Side-chain changes in a nanobody against a DUF2190 family protein

The most distinctive residue of this site is a threonine on one of the target's loops, met by side chains and backbone from across the nanobody. The target is a DUF2190 family protein from Alphaproteobacteria, possibly just one domain of it. Every structure and outcome here comes from a model's prediction, with nothing measured at the bench.

Target sequence: MKNFVQPGNYVTVTAPAGGITSGDGVLVGHLFGVATTTAKEGEECEIATNGVYDLAKDTGEALTAGAPVYWNASAGEVTTTATDNLRIGTALLAAATAATTGRVLITGHAI

Starting nanobody: EVQLVESGGGLVRAGGSLRLSCAASLRNFFENAEVAGWFRQDPGKEREFVAAIRWRGGAISYPDSVKGRFTISKDNARNAVYLQMNNLKPEDTAVYYCAVVRERFSPGGEFDYWGQGTQVTVSS

A model of the two together, with the target as the first chain:
């Protein structure tokens, strides 16, 4: 196939303001993934576009298994609040309100 | 091995203020933390979340029961985290615990370091 570029499980993005650390959620427009490397602002970084990841979670919110999760880009955390946030996946497991991470199945597409 | 020690608890009248401090036995302990927080527990009840601060980025969270009255803050230079408690009420009476997440991806996102607790008593 002449139009094949790559499988798409991992893609390269430019690290946003403030840089990124391996394991961070990264939102670029409507593309969401989990950084596989650490990169300074403006450097290229690889992100994983699918899979199940433990991501930083708002410690004021509980998750229920199967619930939609959204990305709060300013806080760098998953949230249950849909207002002003794009959906990045689904909670795989419940998480207590005070839990500092949530286990999320990501879709690679932020909607 | 690492010990978190709370201080600043005590007896205070309703409407009063207290400032809790949490220090770690290991230097630079908090600068490598992911989240620091405060919890409280009444006798015979489950532990209640009170405040948390994500060390990198500074994102802060409070439950509605203390929002507007309590303020969590961090101090890298002093290797400490604080809880300023204002307008205290009798229902705020509890043992207050400092807690920290050091492991970025600990199972369940649970706090893995806990202090011994400091008693806060709010009298009418």
């Amino acid at each position: 196939m002449k139009n094949f570029v790559q499988p798409g499980n991992y893609v390269t993005v430019t690290a946003p303001a403030g840089g990124i650390t391996s394991g961070d959620g990264v939102l670029v427009g409507h593309l969401f993934g989990v950084a596989t490397t650490t990169a300074k602002e403006g450097e290229e970084c690889e992100i994983a576009t699918n899979g199940v990841y433990d991501l930083a979670k708002d410690t004021g919110e509980a998750l229920t298994a199967g619930a939609p999760v959204y990305w709060n880009a300013s806080a760098g955390e998953v949230t249950t609040t849909a207002t002003d946030n794009l959906r990045i996946g689904t909670a795989l497991l419940a998480a207590a309100t005070a839990a500092t991470t949530g286990r999320v199945l990501i879709t690679g597409h932020a909607i | 091995e690492v010990q978190l020690v709370e201080s600043g608890g005590g007896l205070v009248r309703a409407g009063g203020s207290l400032r809790l401090s949490c220090a770690a036995s290991l230097r630079n302990f908090f600068e490598n933390a992911e989240v620091a927080g405060w919890f409280r527990q009444d006798p015979g009840k489950e532990r209640e979340f009170v405040a948390a601060i994500r060390w990198r980025g500074g994102a802060i969270s409070y439950p509605d029961s203390v929002k507007g009255r309590f303020t969590i803050s961090k101090d890298n230079a002093r290797n400490a985290v604080y809880l300023q408690m204002n307008n205290l009420k009798p229902e705020d009476t509890a043992v207050y615990y400092c807690a920290v997440v050091r492991e970025r991806f600990s199972p369940g996102g649970e706090f893995d370091y806990w202090g011994q607790g400091t008693q806060v008593t709010v009298s009418s």

Numbering runs sequentially along each chain, not by an antibody scheme. The threonine is target T100, and the nanobody surrounds it with V35 from CDR1, R54 from CDR2, and V101, G109 and F111 from CDR3. Nanobody R54 also forms a salt bridge with target E77, while nanobody R56 and R104 both pair with target D24. Elsewhere, CDR2 and the framework meet the target loop running from K57 to G60.

All changes are in the nanobody. Each variant is made from the baseline, meaning the best design so far, and compared with it. At the outset that is the starting sequence.

F105Y, in CDR3, is less likely to bind, by the model. The original ring rests against target G23 and D54, and with tyrosine the nanobody cannot be placed reliably. Only a hydroxyl is added, so the spot may lack room for it or a partner to satisfy it.

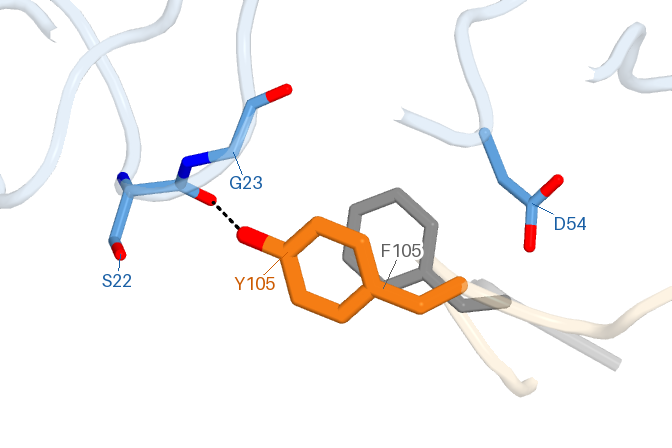
F105Y beside target S22, G23 and D54, with the old side chain gray, the new one orange and target residues blue. The close-ups each come from a single predicted structure, whose polar contacts are dashed; some don't hold up in repeat predictions, and the text doesn't count them.

F30I, in CDR1, performs about level with the baseline in silico. Neither phenylalanine nor isoleucine keeps a steady contact with the target, which probably explains why swapping one hydrophobic side chain for another matters little. F30 stays.

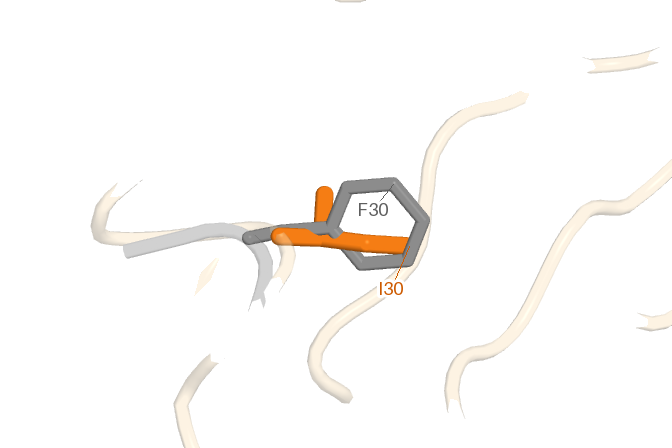
F30I, with no target residue near enough to draw.

G109S, in CDR3, is a large predicted loss. The glycine hydrogen-bonds through its backbone to target T100 and T101, including a main-chain pairing with T100. The serine variant has no dependable binding geometry. Glycine lets backbones approach closely and adopt angles other residues resist, and either property could be needed here.

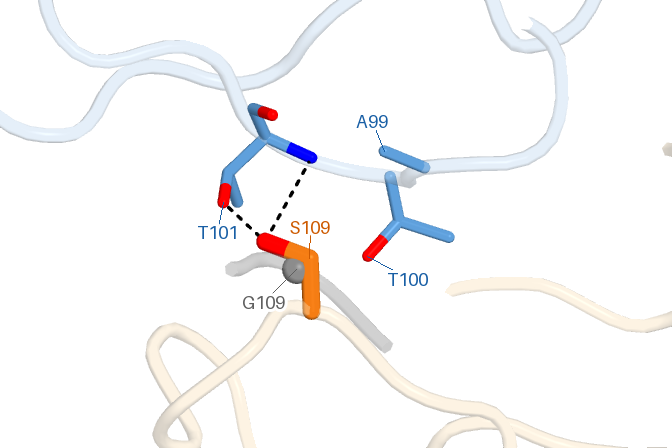
G109S next to target A99, T100 and T101.

A59G, in CDR2, underperforms badly in silico. The alanine's methyl group touches target A75, and without it the model is unsure where the nanobody sits. Glycine removes that small nonpolar contact and may also loosen the loop.

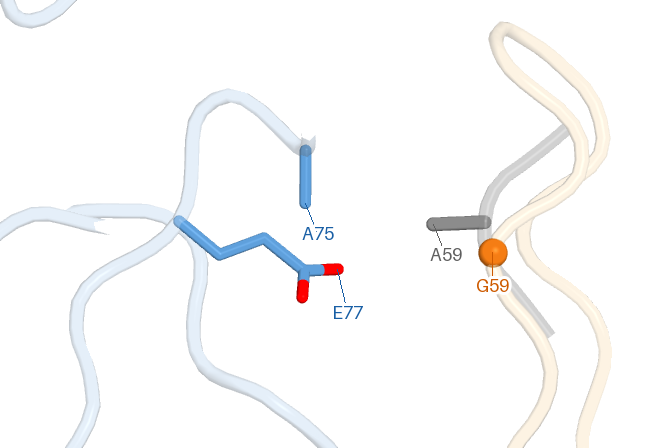
A59G with target A75 and E77.

A59L, at the same position, is much less likely to bind, by the model. A branched side chain replaces the methyl facing target A75, and no trustworthy complex results. With both a smaller and a larger residue faring poorly, alanine seems to supply some shape without crowding its surroundings.

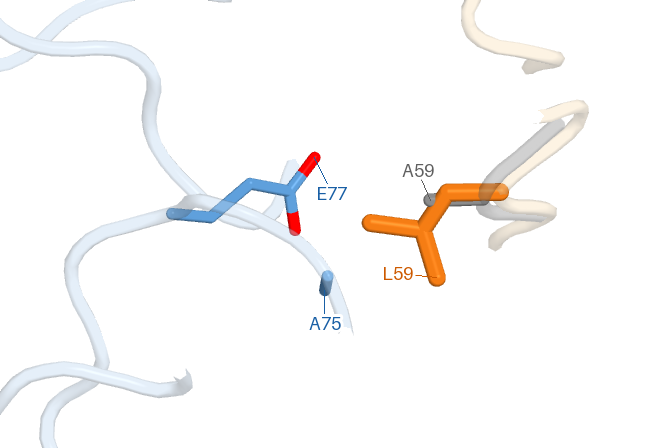
A59L laid onto the earlier design's pose, with target A75 and E77.

With S106Y, in CDR3, the predicted loss is large. The serine only grazes target T101, yet the tyrosine variant has no reliable placement. So slight a contact does not explain the result, though a bulky ring could disturb the loop between nanobody F105 and G109.

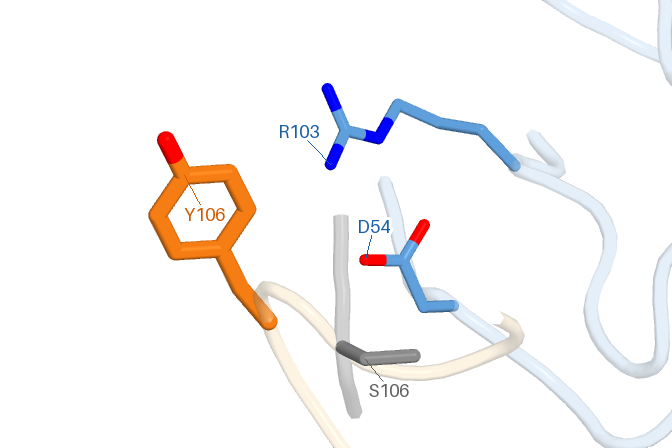
S106Y near target D54 and R103.

F111L, also in CDR3, heavily underperforms the baseline in silico. The phenylalanine lies against target T100, whereas the leucine variant settles into no convincing complex. Leucine is still hydrophobic, so the ring's reach or flat face is probably what counts.

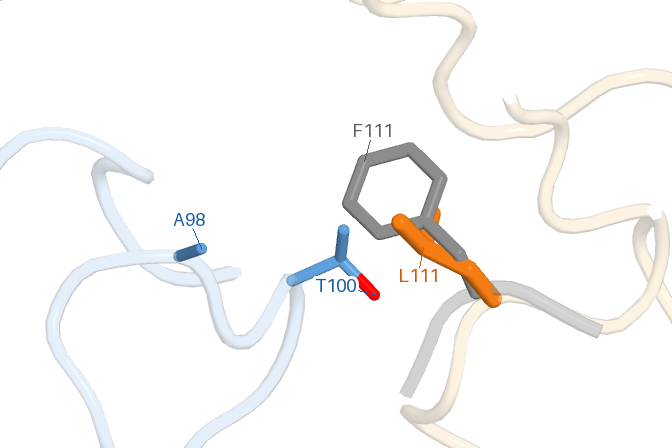
F111L laid onto the earlier design's pose, with target A98 and T100.

V35Y, in CDR1, makes the nanobody far less likely to bind, by the model. Valine is another of the side chains touching target T100, and tyrosine leaves the docking uncertain. The space around that threonine is already shared among several residues, and a long aromatic side chain plausibly overfills it.

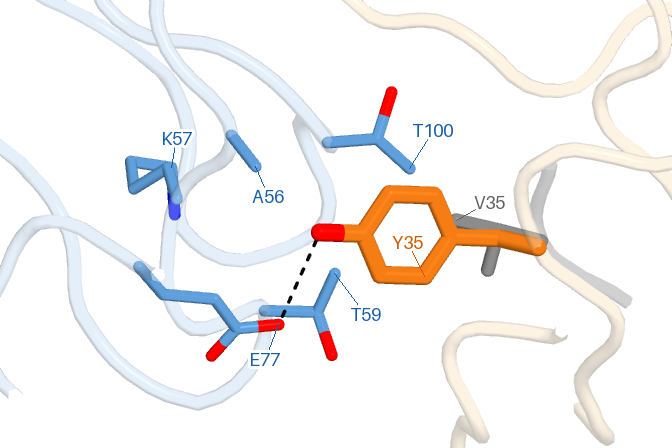
V35Y among target A56, K57, T59, E77 and T100.

S61T, in CDR2, is a predicted loss. Serine hydrogen-bonds to target D58 and to the backbone of target G60. Threonine keeps a hydroxyl but only brushes target D58, T59 and G60, and nanobody A52 loses its contact with target T59. The extra methyl may hold the hydroxyl out of position and nudge the two surfaces apart.

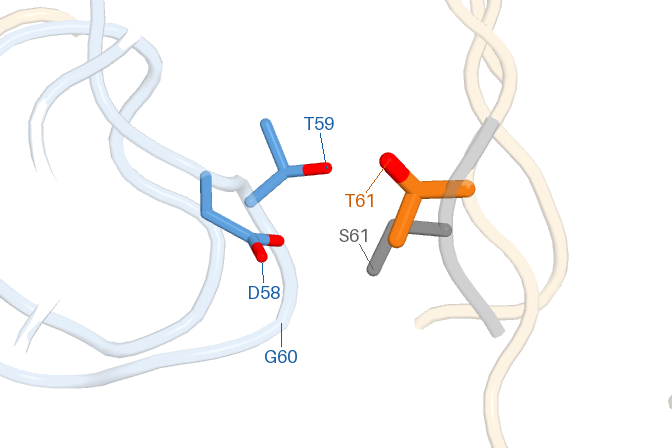
S61T facing target D58, T59 and G60.

For R104P, in CDR3, the model makes binding much less likely. The arginine lies along target T21, hydrogen-bonds to the backbone of target S22 and forms a salt bridge with target D24. With proline, no placement is credible. Proline has neither the charge nor the length for that work and also constrains the backbone, so these effects cannot be separated.

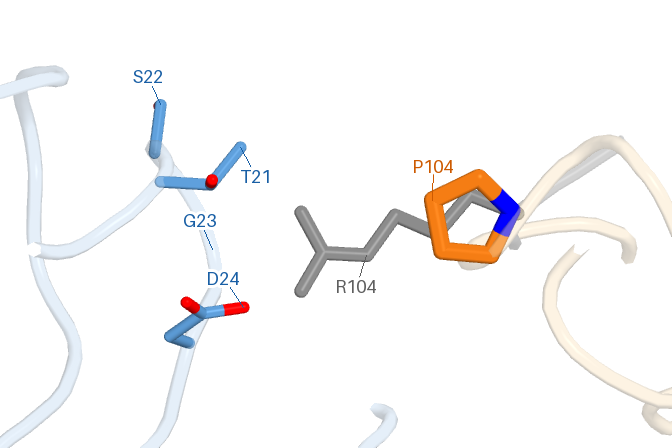
R104P with target T21, S22, G23 and D24.

F105Q, one residue along, is a large predicted loss. The ring that covers target G23 and D54 gives way to a flexible polar side chain, and the model cannot settle on a complex. Glycine leaves its backbone exposed, making a good surface for a flat ring. Together with F105Y, this suggests the position prefers an aromatic ring with no polar group.

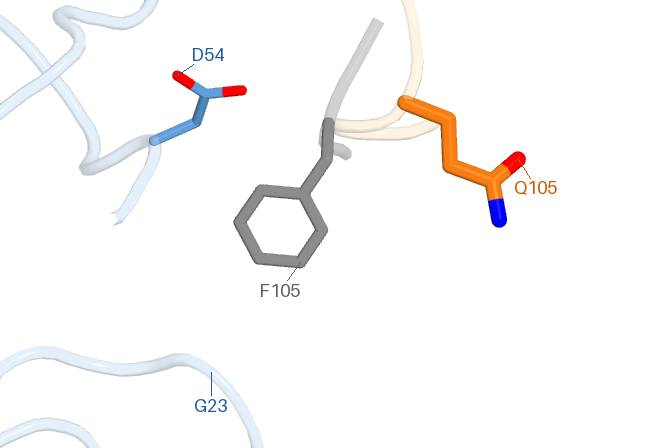
F105Q beside target G23 and D54.

V101P, in CDR3, outperforms the baseline in silico. Proline touches target T100 just as valine does. Elsewhere, nanobody S61 trades its hydrogen bond to target D58 for one to target T59, and framework F49 loses contact with target T59. These shifts do not obviously add up to an improvement; proline may instead stiffen the base of CDR3 in a suitable shape. V101P is carried forward into the baseline.

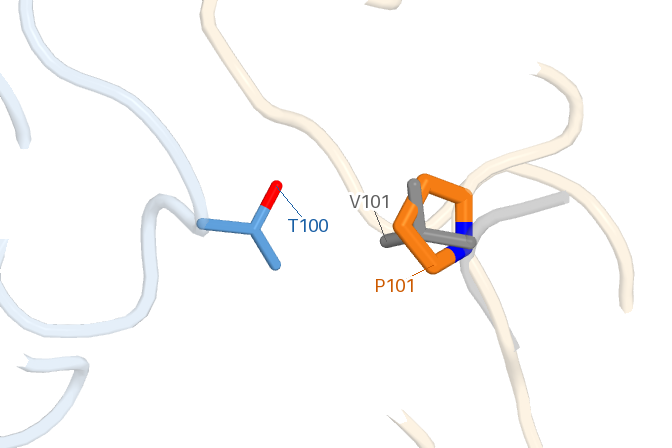
V101P against target T100.

G109W, in CDR3, leaves the nanobody far less likely to bind, by the model. Glycine's backbone hydrogen bonds to target T100 and T101 give way to an arrangement too uncertain to read. Since little serine and bulky tryptophan both fare poorly, the likely problem is having any side chain here.

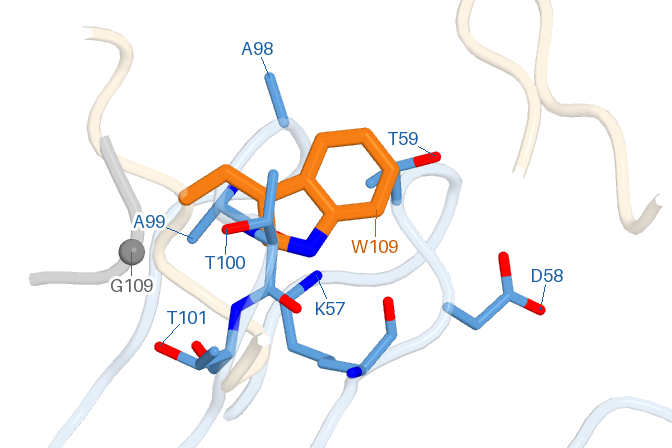
G109W laid onto the earlier design's pose, with target K57 to T59 and A98 to T101.

G57Y, in CDR2, brings no clear predicted change. Glycine makes only glancing contact with target S74, while tyrosine lies against target A75 and G76. Nanobody A59 also regains a contact with target A75 that has lapsed in the baseline, but nanobody P101 loses its contact with target T100. Added surface at the edge may be offset by a looser centre. G57 stays.

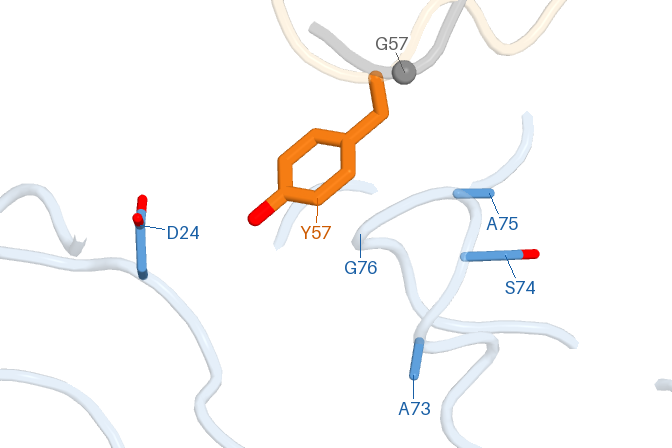
G57Y near target D24 and A73 to G76.

E34D, in CDR1, is a predicted gain. Neither acid has a steady contact with the target. In the variant, nanobody R54 adds close packing to its salt bridge with target E77, and nanobody S61 drops its hydrogen bond to target T59. Any benefit seems indirect, perhaps from the shorter side chain letting neighbouring loops settle differently, but the contacts do not establish a cause. The baseline now carries E34D/V101P.

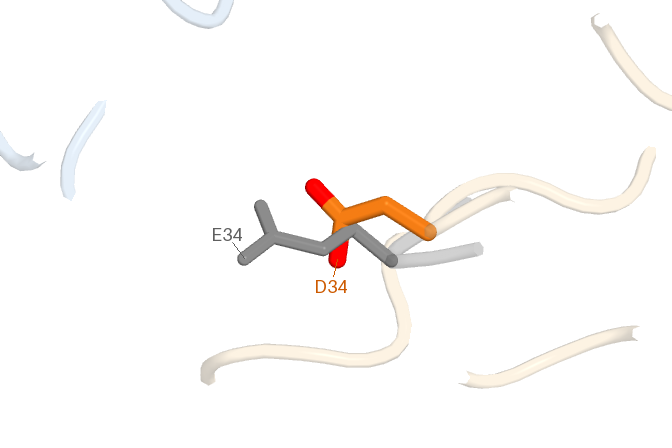
E34D, with no target residue close enough to show.

S61L, in CDR2, underperforms by a wide margin in silico. In this baseline, serine touches target T59 and hydrogen-bonds to the backbone of target G60. Leucine keeps the T59 contact but cannot make the hydrogen bond. Nanobody F49 also loses target A98, and nanobody A52 loses target T59. As with threonine, a larger side chain appears to cost both the polar contact and the fit of its neighbours.

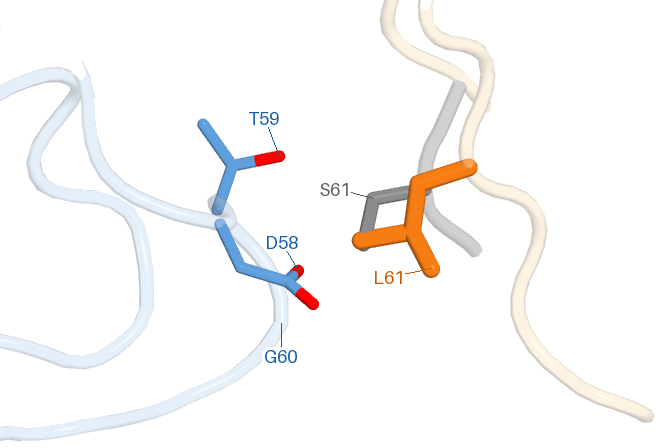
S61L facing target D58, T59 and G60.

R56S, in CDR2, is less likely to bind, by the model. The arginine now rests against target T21, hydrogen-bonds to it and forms a salt bridge with target D24. Serine makes no lasting contact, and nanobody R104 loses its hydrogen bond to the backbone of target S22. A short neutral side chain presumably cannot span the gap.

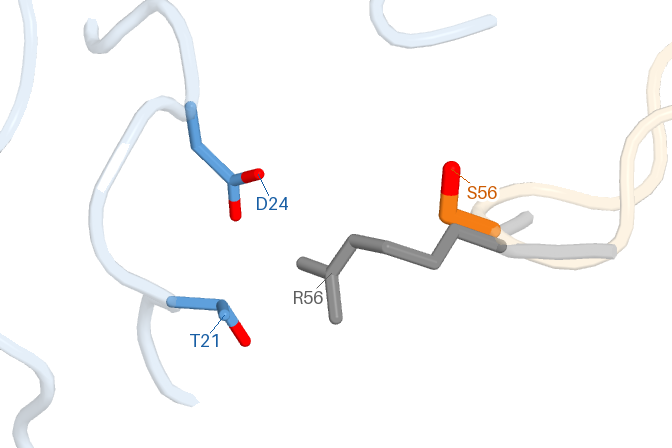
R56S with target T21 and D24.

R56Y comes out as a large predicted loss. Tyrosine keeps none of the arginine's contacts with target T21 and D24 and finds no steady replacement. Size and a hydroxyl are apparently no substitute for a flexible chain with a positive tip.

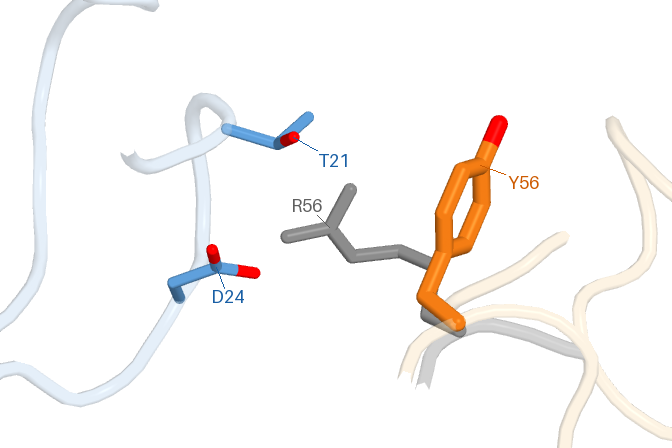
R56Y with target T21 and D24.

R56H underperforms the baseline in silico. Histidine also has no stable contact where arginine engages target T21 and D24. It is shorter and mostly uncharged at neutral pH, so all three replacements point to a need for reach and charge together. The contacts do not show why tyrosine fares worst.

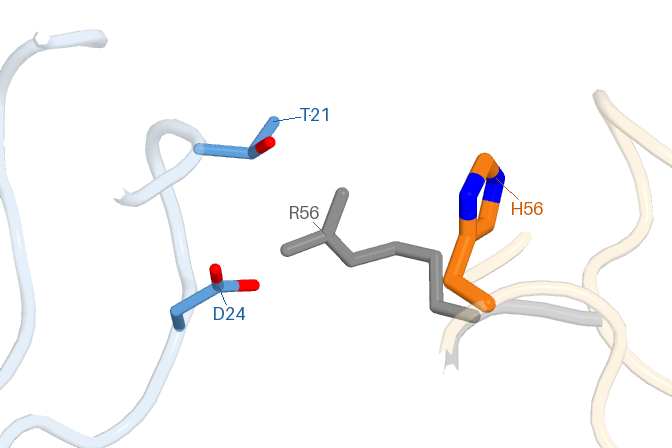
R56H with target T21 and D24.

The best design overall is E34D/V101P. By the model it is much more likely to bind than the starting nanobody, although its predicted interface is only moderately confident.

Final nanobody: EVQLVESGGGLVRAGGSLRLSCAASLRNFFENADVAGWFRQDPGKEREFVAAIRWRGGAISYPDSVKGRFTISKDNARNAVYLQMNNLKPEDTAVYYCAVPRERFSPGGEFDYWGQGTQVTVSS

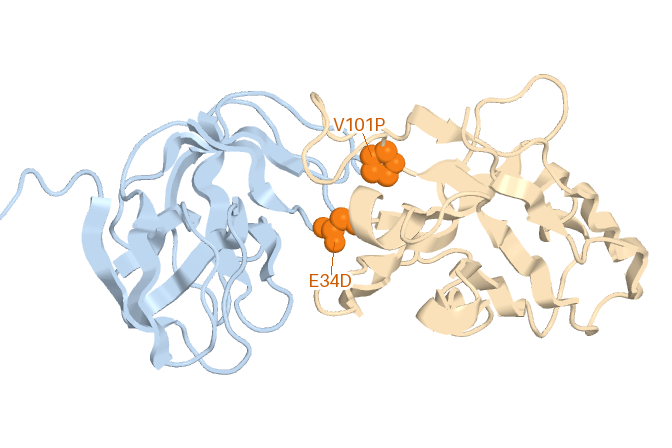
The whole final complex, with the target pale blue, the nanobody pale orange and the side chains that differ from the start as orange spheres.

For this target, the predictions favor a close fit around its T100. That means a compact side chain at nanobody 35, proline at 101, a phenylalanine ring at 111 and glycine at 109, whose backbone bonds to target T100 and T101. Nanobody R54 ties into the same region through the backbones of target K57 and T100 and pairs with target E77, though it is never varied here.

Around target D24, the predictions favor arginine at both nanobody 56 and 104, with phenylalanine at 105 lying over target G23, D54 and L55. Nanobody 61 does best as serine, small enough to sit against target T59 and bond to the backbone of target G60. Alanine at nanobody 59 and serine at 106 beat the alternatives tried, even though neither has a steady contact in the final design.

The things to avoid are extra bulk at nanobody 35, 59, 61 and 106, any side chain at 109, glycine at 59, polar groups at 105, trading the ring at 111 for leucine, and giving up either arginine facing target D24. Both predicted gains come from modest changes that give the altered residue no new target contact, so the predictions favor keeping the main contacts intact and adjusting the loops that present them.